The site on this Bacteroides glycosyltransferase posed a mixed chemical problem. On a largely helical surface, leucine, isoleucine and tyrosine side chains lay among lysines, an arginine and acidic residues, so a binder had to cover greasy patches without leaving nearby charges stranded. Structures and outcomes were computed rather than measured, making every verdict on binding a prediction from a modelled interface.

Target sequence, possibly a single domain: NKFSNVYPTIIFIGRLEPKKQLHNILTAIYLLKKRQVNLNCVFIGNGSDKELLMKKAQELKIDKQVWFYGACYDEKQIAQLIFNADLCLSPGNVGLTSIHALSFGTPVITHNNFSHQMPEFEAIIKGVNGDFFKENDIEDMVTTTKNWFQNHPDKNAELIAHCYKIIDSKYNPYYQISIIKQALKQC

Starting binder, a 118-residue nanobody: QVQLVESGGGLVQAGGSLRLSCAASRSSFIFNYMGWYRQAPGKQRELVADITKSGRTSYADSVKGRFTIARDNAKNTAYLQMNSLKPEDTAVYYCNAINLQGIVTDLWGQGTQVTVSS

In silico complex, binder last:
């Protein structure tokens, strides 16, 4: 555990590139800190924005609340990091990260411009295992994140179960096998 | 330089009302957030209320239903209507404005005293 505090932790996993709009996560942490809502953040990945994000965290004086983990290729370690996080936040398109976060019990927040999103956004159910904010609207992103933690101060067993439910029912390999077996029986 | 000028503080009896104003001088842009914090002696500064450029409001639990924040983007001014004032509302109230365009700019007024007598 990198953090000496007990603040809730946001996780982002992926390439640290401008299109991911990760500077907005740092801005959100700063704005929420002013409202006495303290959050940690871990970034898993590398990319062209890494140095700029580190500099911004220092300039905002939140660098002790932000962990730049680096790239991780160990699936067990990634699963641990996701499970120990309280929320996965993706200011840009979320893609397969939504499935990975939900599979390890972590809710997901991303933007609501669904024509820009890959289909995996459909695993996110507003108010149940995640939420959506208006694309490119930092004010709405901050409000949505704040409201999430107000309504879910802990990542409790009920929330974790909601995250698993969509994965177990629609993205579970055993379910996919059962559908194939059912189809073969009808042949 | 953009300066935040507060007005409207003072002494009032419990149950009374005050209206705070905060005007941003020499600003041609509209702040993403305008709002008030307060600080009582020996306590940390806390957010009382803020309002976004689009009019979305947020309030501390201790003031919900009693305080109303509004803004006039044309005048670059925010207003805090404080009703049903209580002695625990006694504090210095600081205007805050935040511009997120480019480098984050976080501006503070000099503060105005609000004193609520019992």
């Amino acid at each position: 555990n990198k953090f000496s505090n007990v603040y809730p932790t946001i996780i982002f996993i992926g390439r640290l590139e401008p299109k991911k709009q990760l500077h907005n996560i740092l801005t959100a942490i700063y704005l929420l800190k002013k409202r006495q809502v303290n959050l940690n953040c871990v970034f898993i990945g590398n990319g062209s924005d890494k140095e700029l994000l580190m500099k911004k965290a220092q300039e905002l004086k939140i660098d002790k609340q932000v962990w730049f983990y680096g790239a991780c290729y160990d699936e067990k370690q990634i699963a641990q990091l996701i499970f120990n996080a309280d929320l996965c936040l993706s200011p840009g398109n979320v893609g397969l990260t939504s499935i990975h976060a939900l599979s390890f019990g972590t809710p997901v927040i991303t933007h609501n411009n669904f024509s820009h999103q890959m289909p995996e956004f459909e695993a996110i159910i507003k108010g149940v295992n995640g939420d959506f904010f208006k694309e490119n609207d930092i004010e709405d992103m901050v409000t949505t994140t704040k409201n999430w933690f107000q309504n879910h101060p802990d990542k409790n067993a009920e929330l974790i179960a909601h995250c698993y439910k969509i994965i177990d029912s629609k993205y579970n390999p055993y379910y996919q096998i059962s559908i194939i077996k059912q189809a073969l029986k009808q042949c | 330089q953009v300066q935040l000028v507060e007005s409207g503080g003072g002494l009032v009896q419990a149950g009374g009302s005050l209206r705070l104003s905060c005007a941003a001088s020499r600003s041609s842009f509209i702040f993403n957030y305008m709002g008030w914090y307060r600080q009582a002696p020996g306590k940390q500064r806390e957010l009382v209320a803020d309002i976004t450029k689009s009019g979305r409001t947020s309030y501390a639990d201790s003031v919900k239903g009693r305080f109303t924040i509004a803004r006039d983007n044309a005048k670059n001014t925010a207003y805090l209507q404080m009703n049903s004032l209580k002695p625990e509302d006694t504090a210095v109230y600081y205007c805050n404005a935040i511009n997120l365009q480019g480098i984050v700019t976080d501006l503070w007024g000099q503060g105005t005293q609000v004193t609520v007598s019992s």

Numbering ran sequentially along each chain and followed no antibody scheme. At the start, the binder's CDR1 and CDR2 met the region around target R35 and E139, while CDR3 reached toward target Y30, L31 and K34. All mutations were in the binder, each made on the parent, the best design up to that point.

## Variant 1: T52I

Computed T52I against the parent; strongly negative for predicted binding. Binder T52, in CDR2, had hydrogen bonded to and packed against target E139. Isoleucine removed the hydroxyl and added bulk beside that carboxylate, and no reliable pose emerged, so any clash could only be inferred.

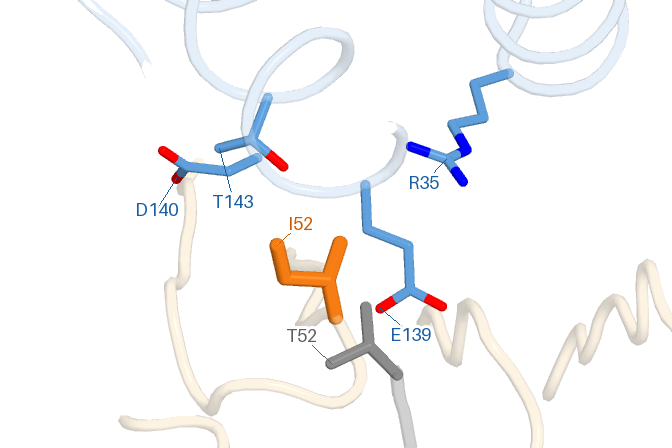
T52I near target R35, E139, D140 and T143, with the old side chain gray, the new one orange and target residues blue. Each close-up shows one of several predicted models, with close polar atoms joined by dashes; only those that persist from model to model count as bonds in the text.

## Variant 2: Y33F and L100K

Checked Y33F with L100K in silico; it looked like a large downgrade. Binder Y33 (CDR1) had rested against target L31, R35 and E139, and binder L100 (CDR3) against target T27, L31 and I138. The model found no convincing placement. A charge on that mostly nonpolar patch was a plausible cause, though the missing tyrosine hydroxyl could also have mattered.

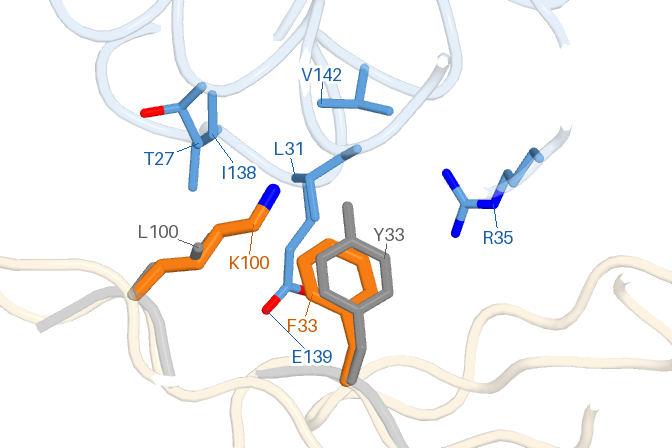
L100K and Y33F laid onto the parent's pose, near target T27, L31, R35, I138 and E139.

## Variant 3: K53R and D106S

Our calculations indicated that K53R with D106S disfavored complex formation. Binder position 53, in CDR2, only grazed target E139 with either side chain. In CDR3, D106 had made a hydrogen bond to target Y30 and a salt bridge to target K34, and serine kept neither, the likelier source of the cost. Binder V104 gained packing on target Y30, while binder T52 lost its hydrogen bond.

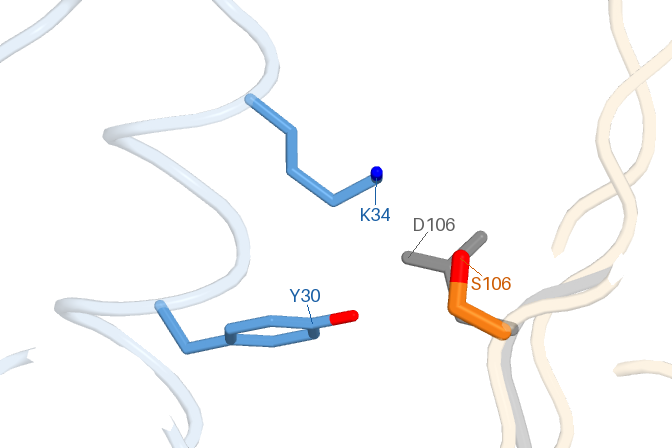
D106S beside target Y30 and K34.

## Variant 4: Y33K and D106I

Computed Y33K with D106I against the parent; sharply negative for predicted binding. Lysine replaced the binder ring lying near target R35, risking charge repulsion, and isoleucine removed the acidic partner of target K34. Either could have explained why the complex had no dependable pose.

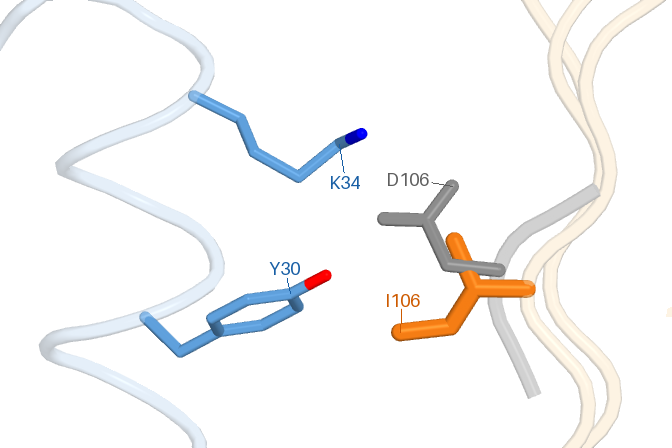
D106I laid onto the parent's pose, beside target Y30 and K34.

## Variant 5: T52Y

Checked T52Y in silico; it looked like a major downgrade, with no trustworthy pose. Tyrosine offered a hydroxyl, but much farther from the backbone than the one that had reached target E139. Together with T52I, this suggested that binder position 52 had little spare room.

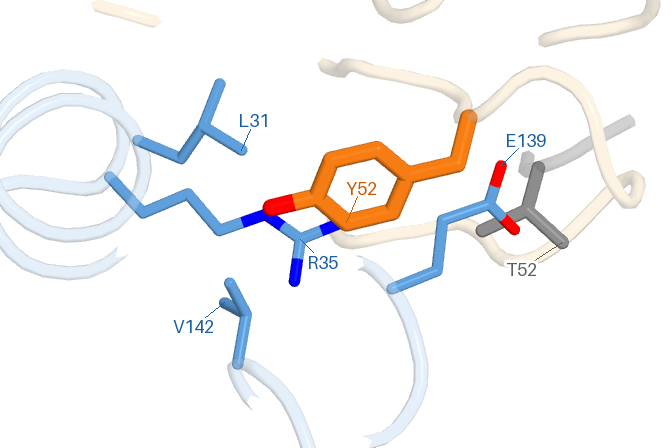
T52Y among target L31, R35, E139 and V142.

## Variant 6: K53S

Our calculations indicated that K53S favored complex formation, and it became the parent. The binder's lysine had hardly met target E139 despite their opposite charges, whereas serine hydrogen bonded to it. Binder N32 also gained packing on that glutamate, although binder T52 lost its hydrogen bond there. A short, well-placed donor apparently suited this spot better than a long, flexible cation.

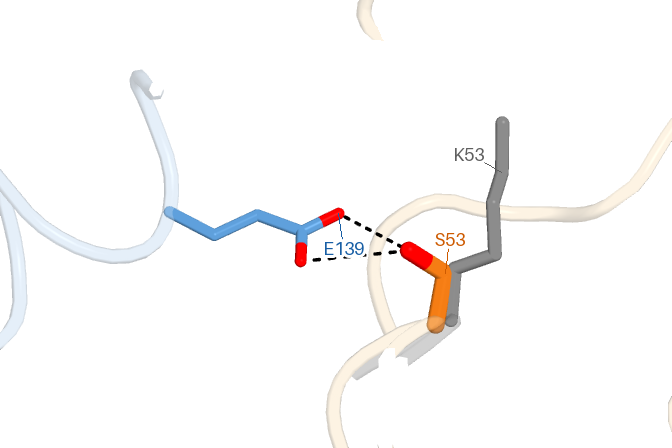
K53S beside target E139.

## Variant 7: Y33N and T52R

Computed Y33N with T52R against the parent; negative for predicted binding. The binder adopted a different pose, in which N33 hydrogen bonded to the backbone of target V6, and R52 to that of target V6 and Y7. Both packed on V6. These contacts replaced the old ones around target L31, R35 and E139, evidently without making up for them.

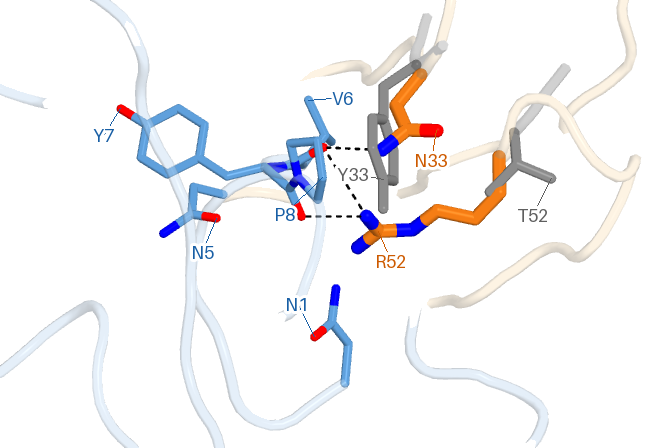
Y33N and T52R near target N5, V6, Y7 and P8, with the old binder laid onto the new pose.

## Variant 8: N32S and S53A

Checked N32S with S53A in silico; it looked like a downgrade. Binder N32, in CDR1, and S53 had both hydrogen bonded to target E139, and neither replacement held a stable contact. Serine was presumably too short at 32, and alanine had no hydroxyl to offer at 53. Binder L100 also slipped off target I138.

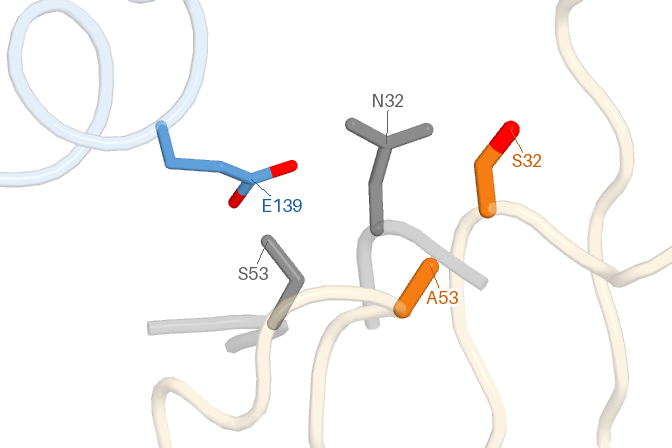
N32S and S53A beside target E139.

## Variant 9: N96Y and L100S

Our calculations indicated that N96Y with L100S strongly disfavored complex formation, leaving no credible pose. In the binder's CDR3, N96 had only brushed target K34, while L100 had covered target T27, L31 and I138. Serine probably left that patch bare, but crowding by the new tyrosine could not be excluded.

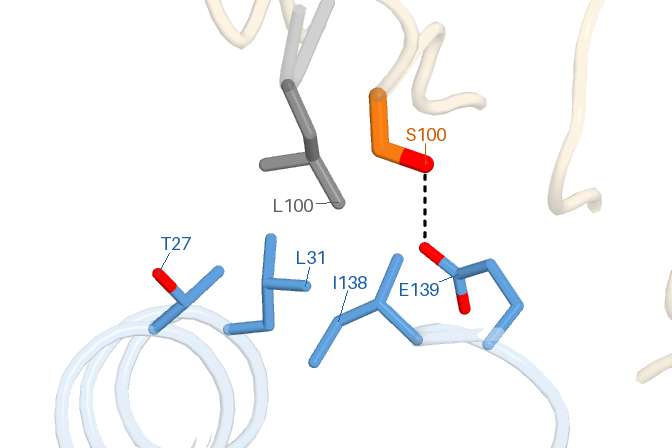
L100S near target T27, L31, I138 and E139.

## Variant 10: Y33H and D106W

Computed Y33H with D106W against the parent; heavily negative for predicted binding. Histidine offered a smaller, more polar ring to target L31, R35 and E139. Tryptophan put a bulky neutral group where the binder's aspartate had paired with target Y30 and K34. With no reliable pose, their effects could not be separated.

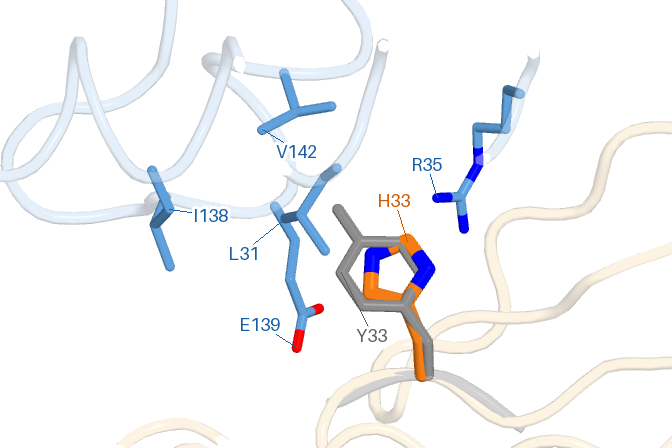
Y33H laid onto the parent's pose, near target L31, R35, I138 and E139.

## Variant 11: S58T

Checked S58T in silico; it looked like a wash, and the parent stayed. Binder S58, in CDR2, had hydrogen bonded to target K146, whereas threonine only skimmed target R35 and K146. That particular bond therefore seemed to contribute little.

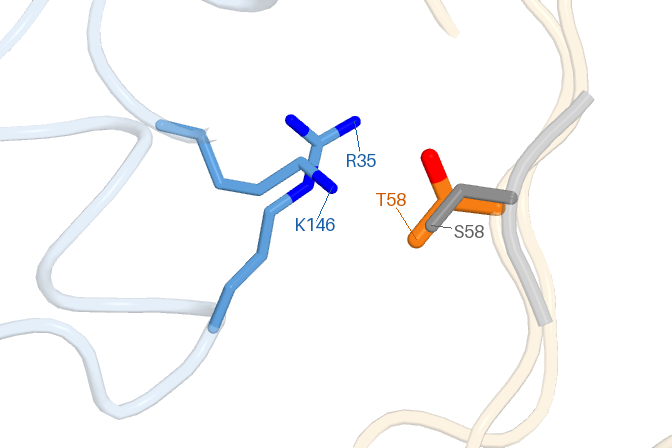
S58T near target R35 and K146.

## Variant 12: I98V

Our calculations indicated that I98V was roughly neutral toward complex formation, and it was not kept. One carbon smaller, valine largely withdrew from target L31 and K34, on which this CDR3 position had packed. Binder Y33 also lost packing on target R35, but a new hydrogen bond from binder N96 to target K34 may have compensated.

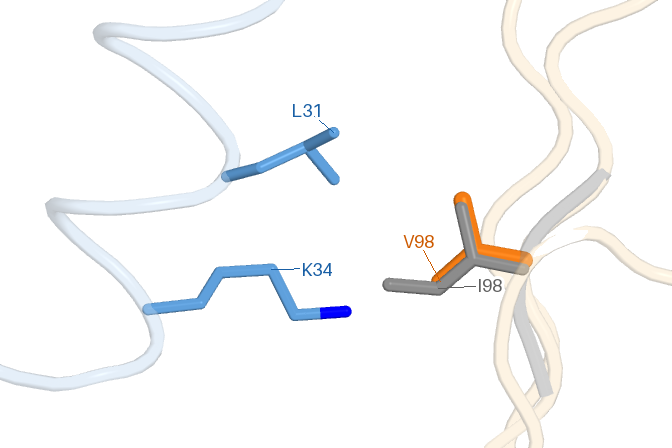
I98V beside target L31 and K34.

## Variant 13: Y33W and D106G

Computed Y33W with D106G against the parent; strongly negative for predicted binding. Tryptophan enlarged the binder ring that lay against target L31, R35 and E139, and glycine deleted the carboxylate serving target Y30 and K34. No convincing pose remained, so staying aromatic at 33 was not enough in this pairing.

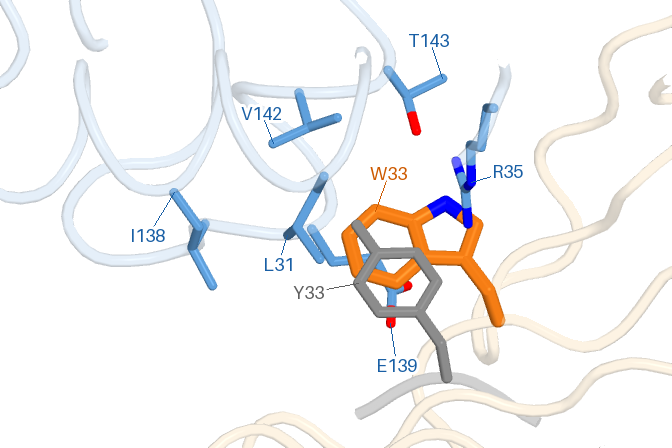
Y33W among target L31, R35, I138, E139 and V142.

## Variant 14: R56V and S58N

Checked R56V with S58N in silico; it looked like an upgrade and became the parent. In CDR2, valine gave up the arginine's salt bridge to target D140 and most of its packing on target T143. Asparagine preserved the hydrogen bond to target K146, and binder S53 gained a backbone hydrogen bond to target E139. The loop may have settled better against that glutamate, but neither mutation could be credited alone.

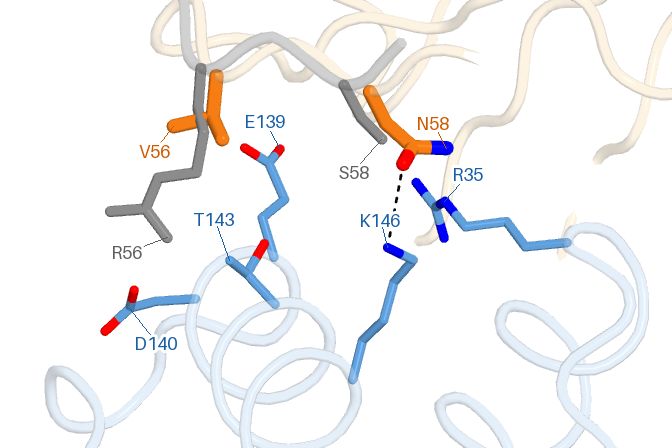
R56V and S58N near target E139, D140, T143 and K146.

## Variant 15: Y33S and L100F

Our calculations indicated that Y33S with L100F greatly disfavored complex formation. Serine stripped away the binder ring that had covered target L31, R35 and E139. Phenylalanine kept position 100 hydrophobic but presented a broader, stiffer shape to target T27, L31 and I138. The binder could not be placed with confidence, and either change might have been responsible.

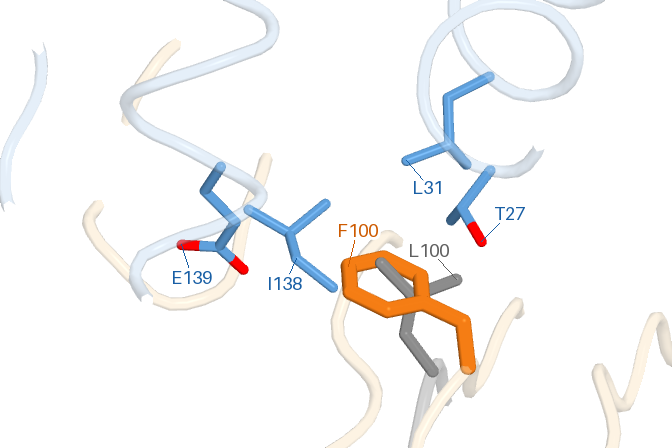
L100F near target T27, L31, I138 and E139.

## Variant 16: N58Y and I98T

Computed N58Y with I98T against the parent; markedly negative for predicted binding. The pose shifted. Binder Y58 lay against target R35 instead of bonding to K146, and the smaller, polar T98 made only glancing contact with target Y30 and K34. Binder N32 lost its hold on target E139, and binder Y33 came off target R35. Gains, including hydrogen bonds from binder Y33 to target E139 and binder Y37 to target K34, apparently fell short.

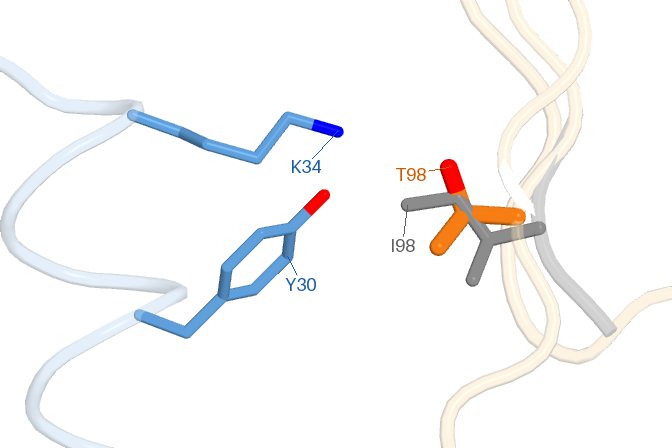
I98T near target Y30 and K34, with the old binder laid onto the new pose.

## Variant 17: S54K and N99L

Checked S54K with N99L in silico; it looked like an upgrade, and both entered the parent. Binder S54, in CDR2, had scarcely reached target E139, but lysine formed a salt bridge with D137 in a target loop. Position 99, in CDR3, had no lasting target contact before or after, and binder L100 lost packing on target L31. The charge pair was the likelier explanation, although it was never tested alone.

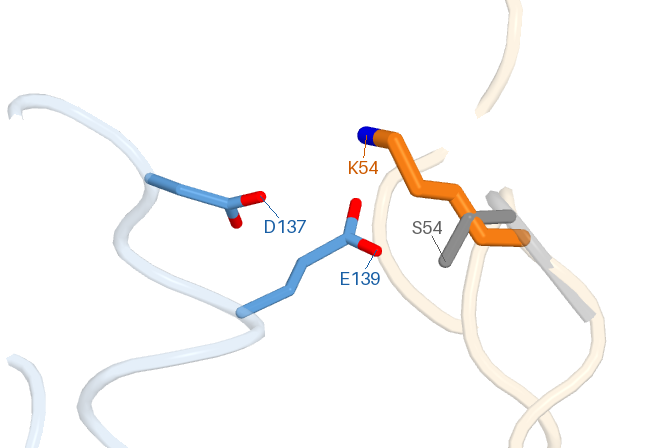
S54K near target D137 and E139.

## Variant 18: D50G and T52S

Our calculations indicated that D50G with T52S strongly disfavored complex formation. Glycine abolished the salt bridge between binder D50, in CDR2, and target R35. S52 packed on target E139, which the parent's threonine by then only grazed, yet binder N32 lost its contacts there and binder Y33 left target L31. New contacts from binder L47 to target Q36 and binder N96 to target K34 did not rescue it. Losing the arginine's partner was the more plausible cause.

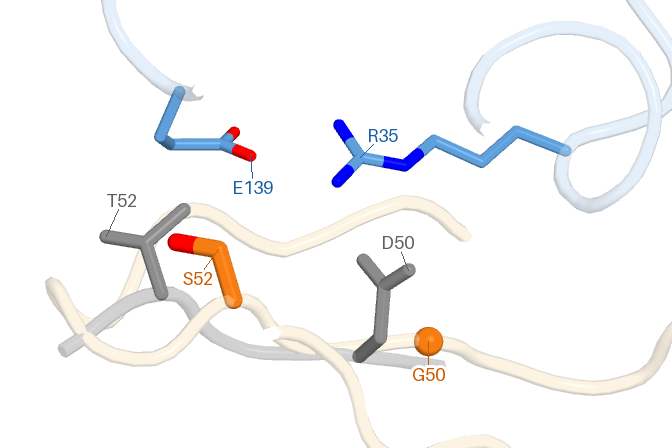
T52S and D50G near target R35 and E139.

## What the target wanted

The best design was variant 17, carrying K53S, S54K, R56V, S58N and N99L. It had a confidently modelled interface and was predicted to bind far better than the start.

Final sequence: QVQLVESGGGLVQAGGSLRLSCAASRSSFIFNYMGWYRQAPGKQRELVADITSKGVTNYADSVKGRFTIARDNAKNTAYLQMNSLKPEDTAVYYCNAILLQGIVTDLWGQGTQVTVSS

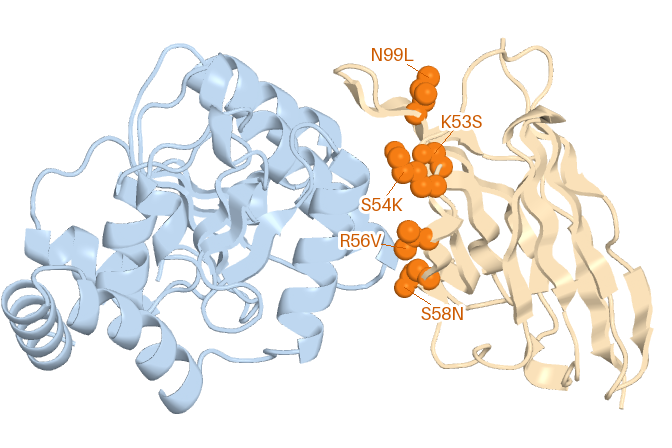
The final complex, with the target pale blue, the binder pale orange and side chains that differ from the start as orange spheres.

The predictions favored acidic binder residues at 50 and 106, facing target R35 and K34, and short hydrogen-bond donors, N32 and S53, around target E139. At the edges, the preferred design paired binder K54 with target D137 and binder N58 with target K146, while the salt bridge from binder position 56 proved dispensable.

For packing, they favored keeping binder Y33 over target L31, R35 and E139, and aliphatic side chains at binder 98 and 100, against target L31 and K34 and target T27 and I138 respectively. Binder V104 covered target Y30 and L60, with framework Y37 and L47 supporting target K34 and R35.

The models argued most directly against extra bulk at binder position 52. Every variant replacing binder Y33, D50, L100 or D106 was also predicted to bind worse, though each carried a second mutation, leaving their individual importance an inference.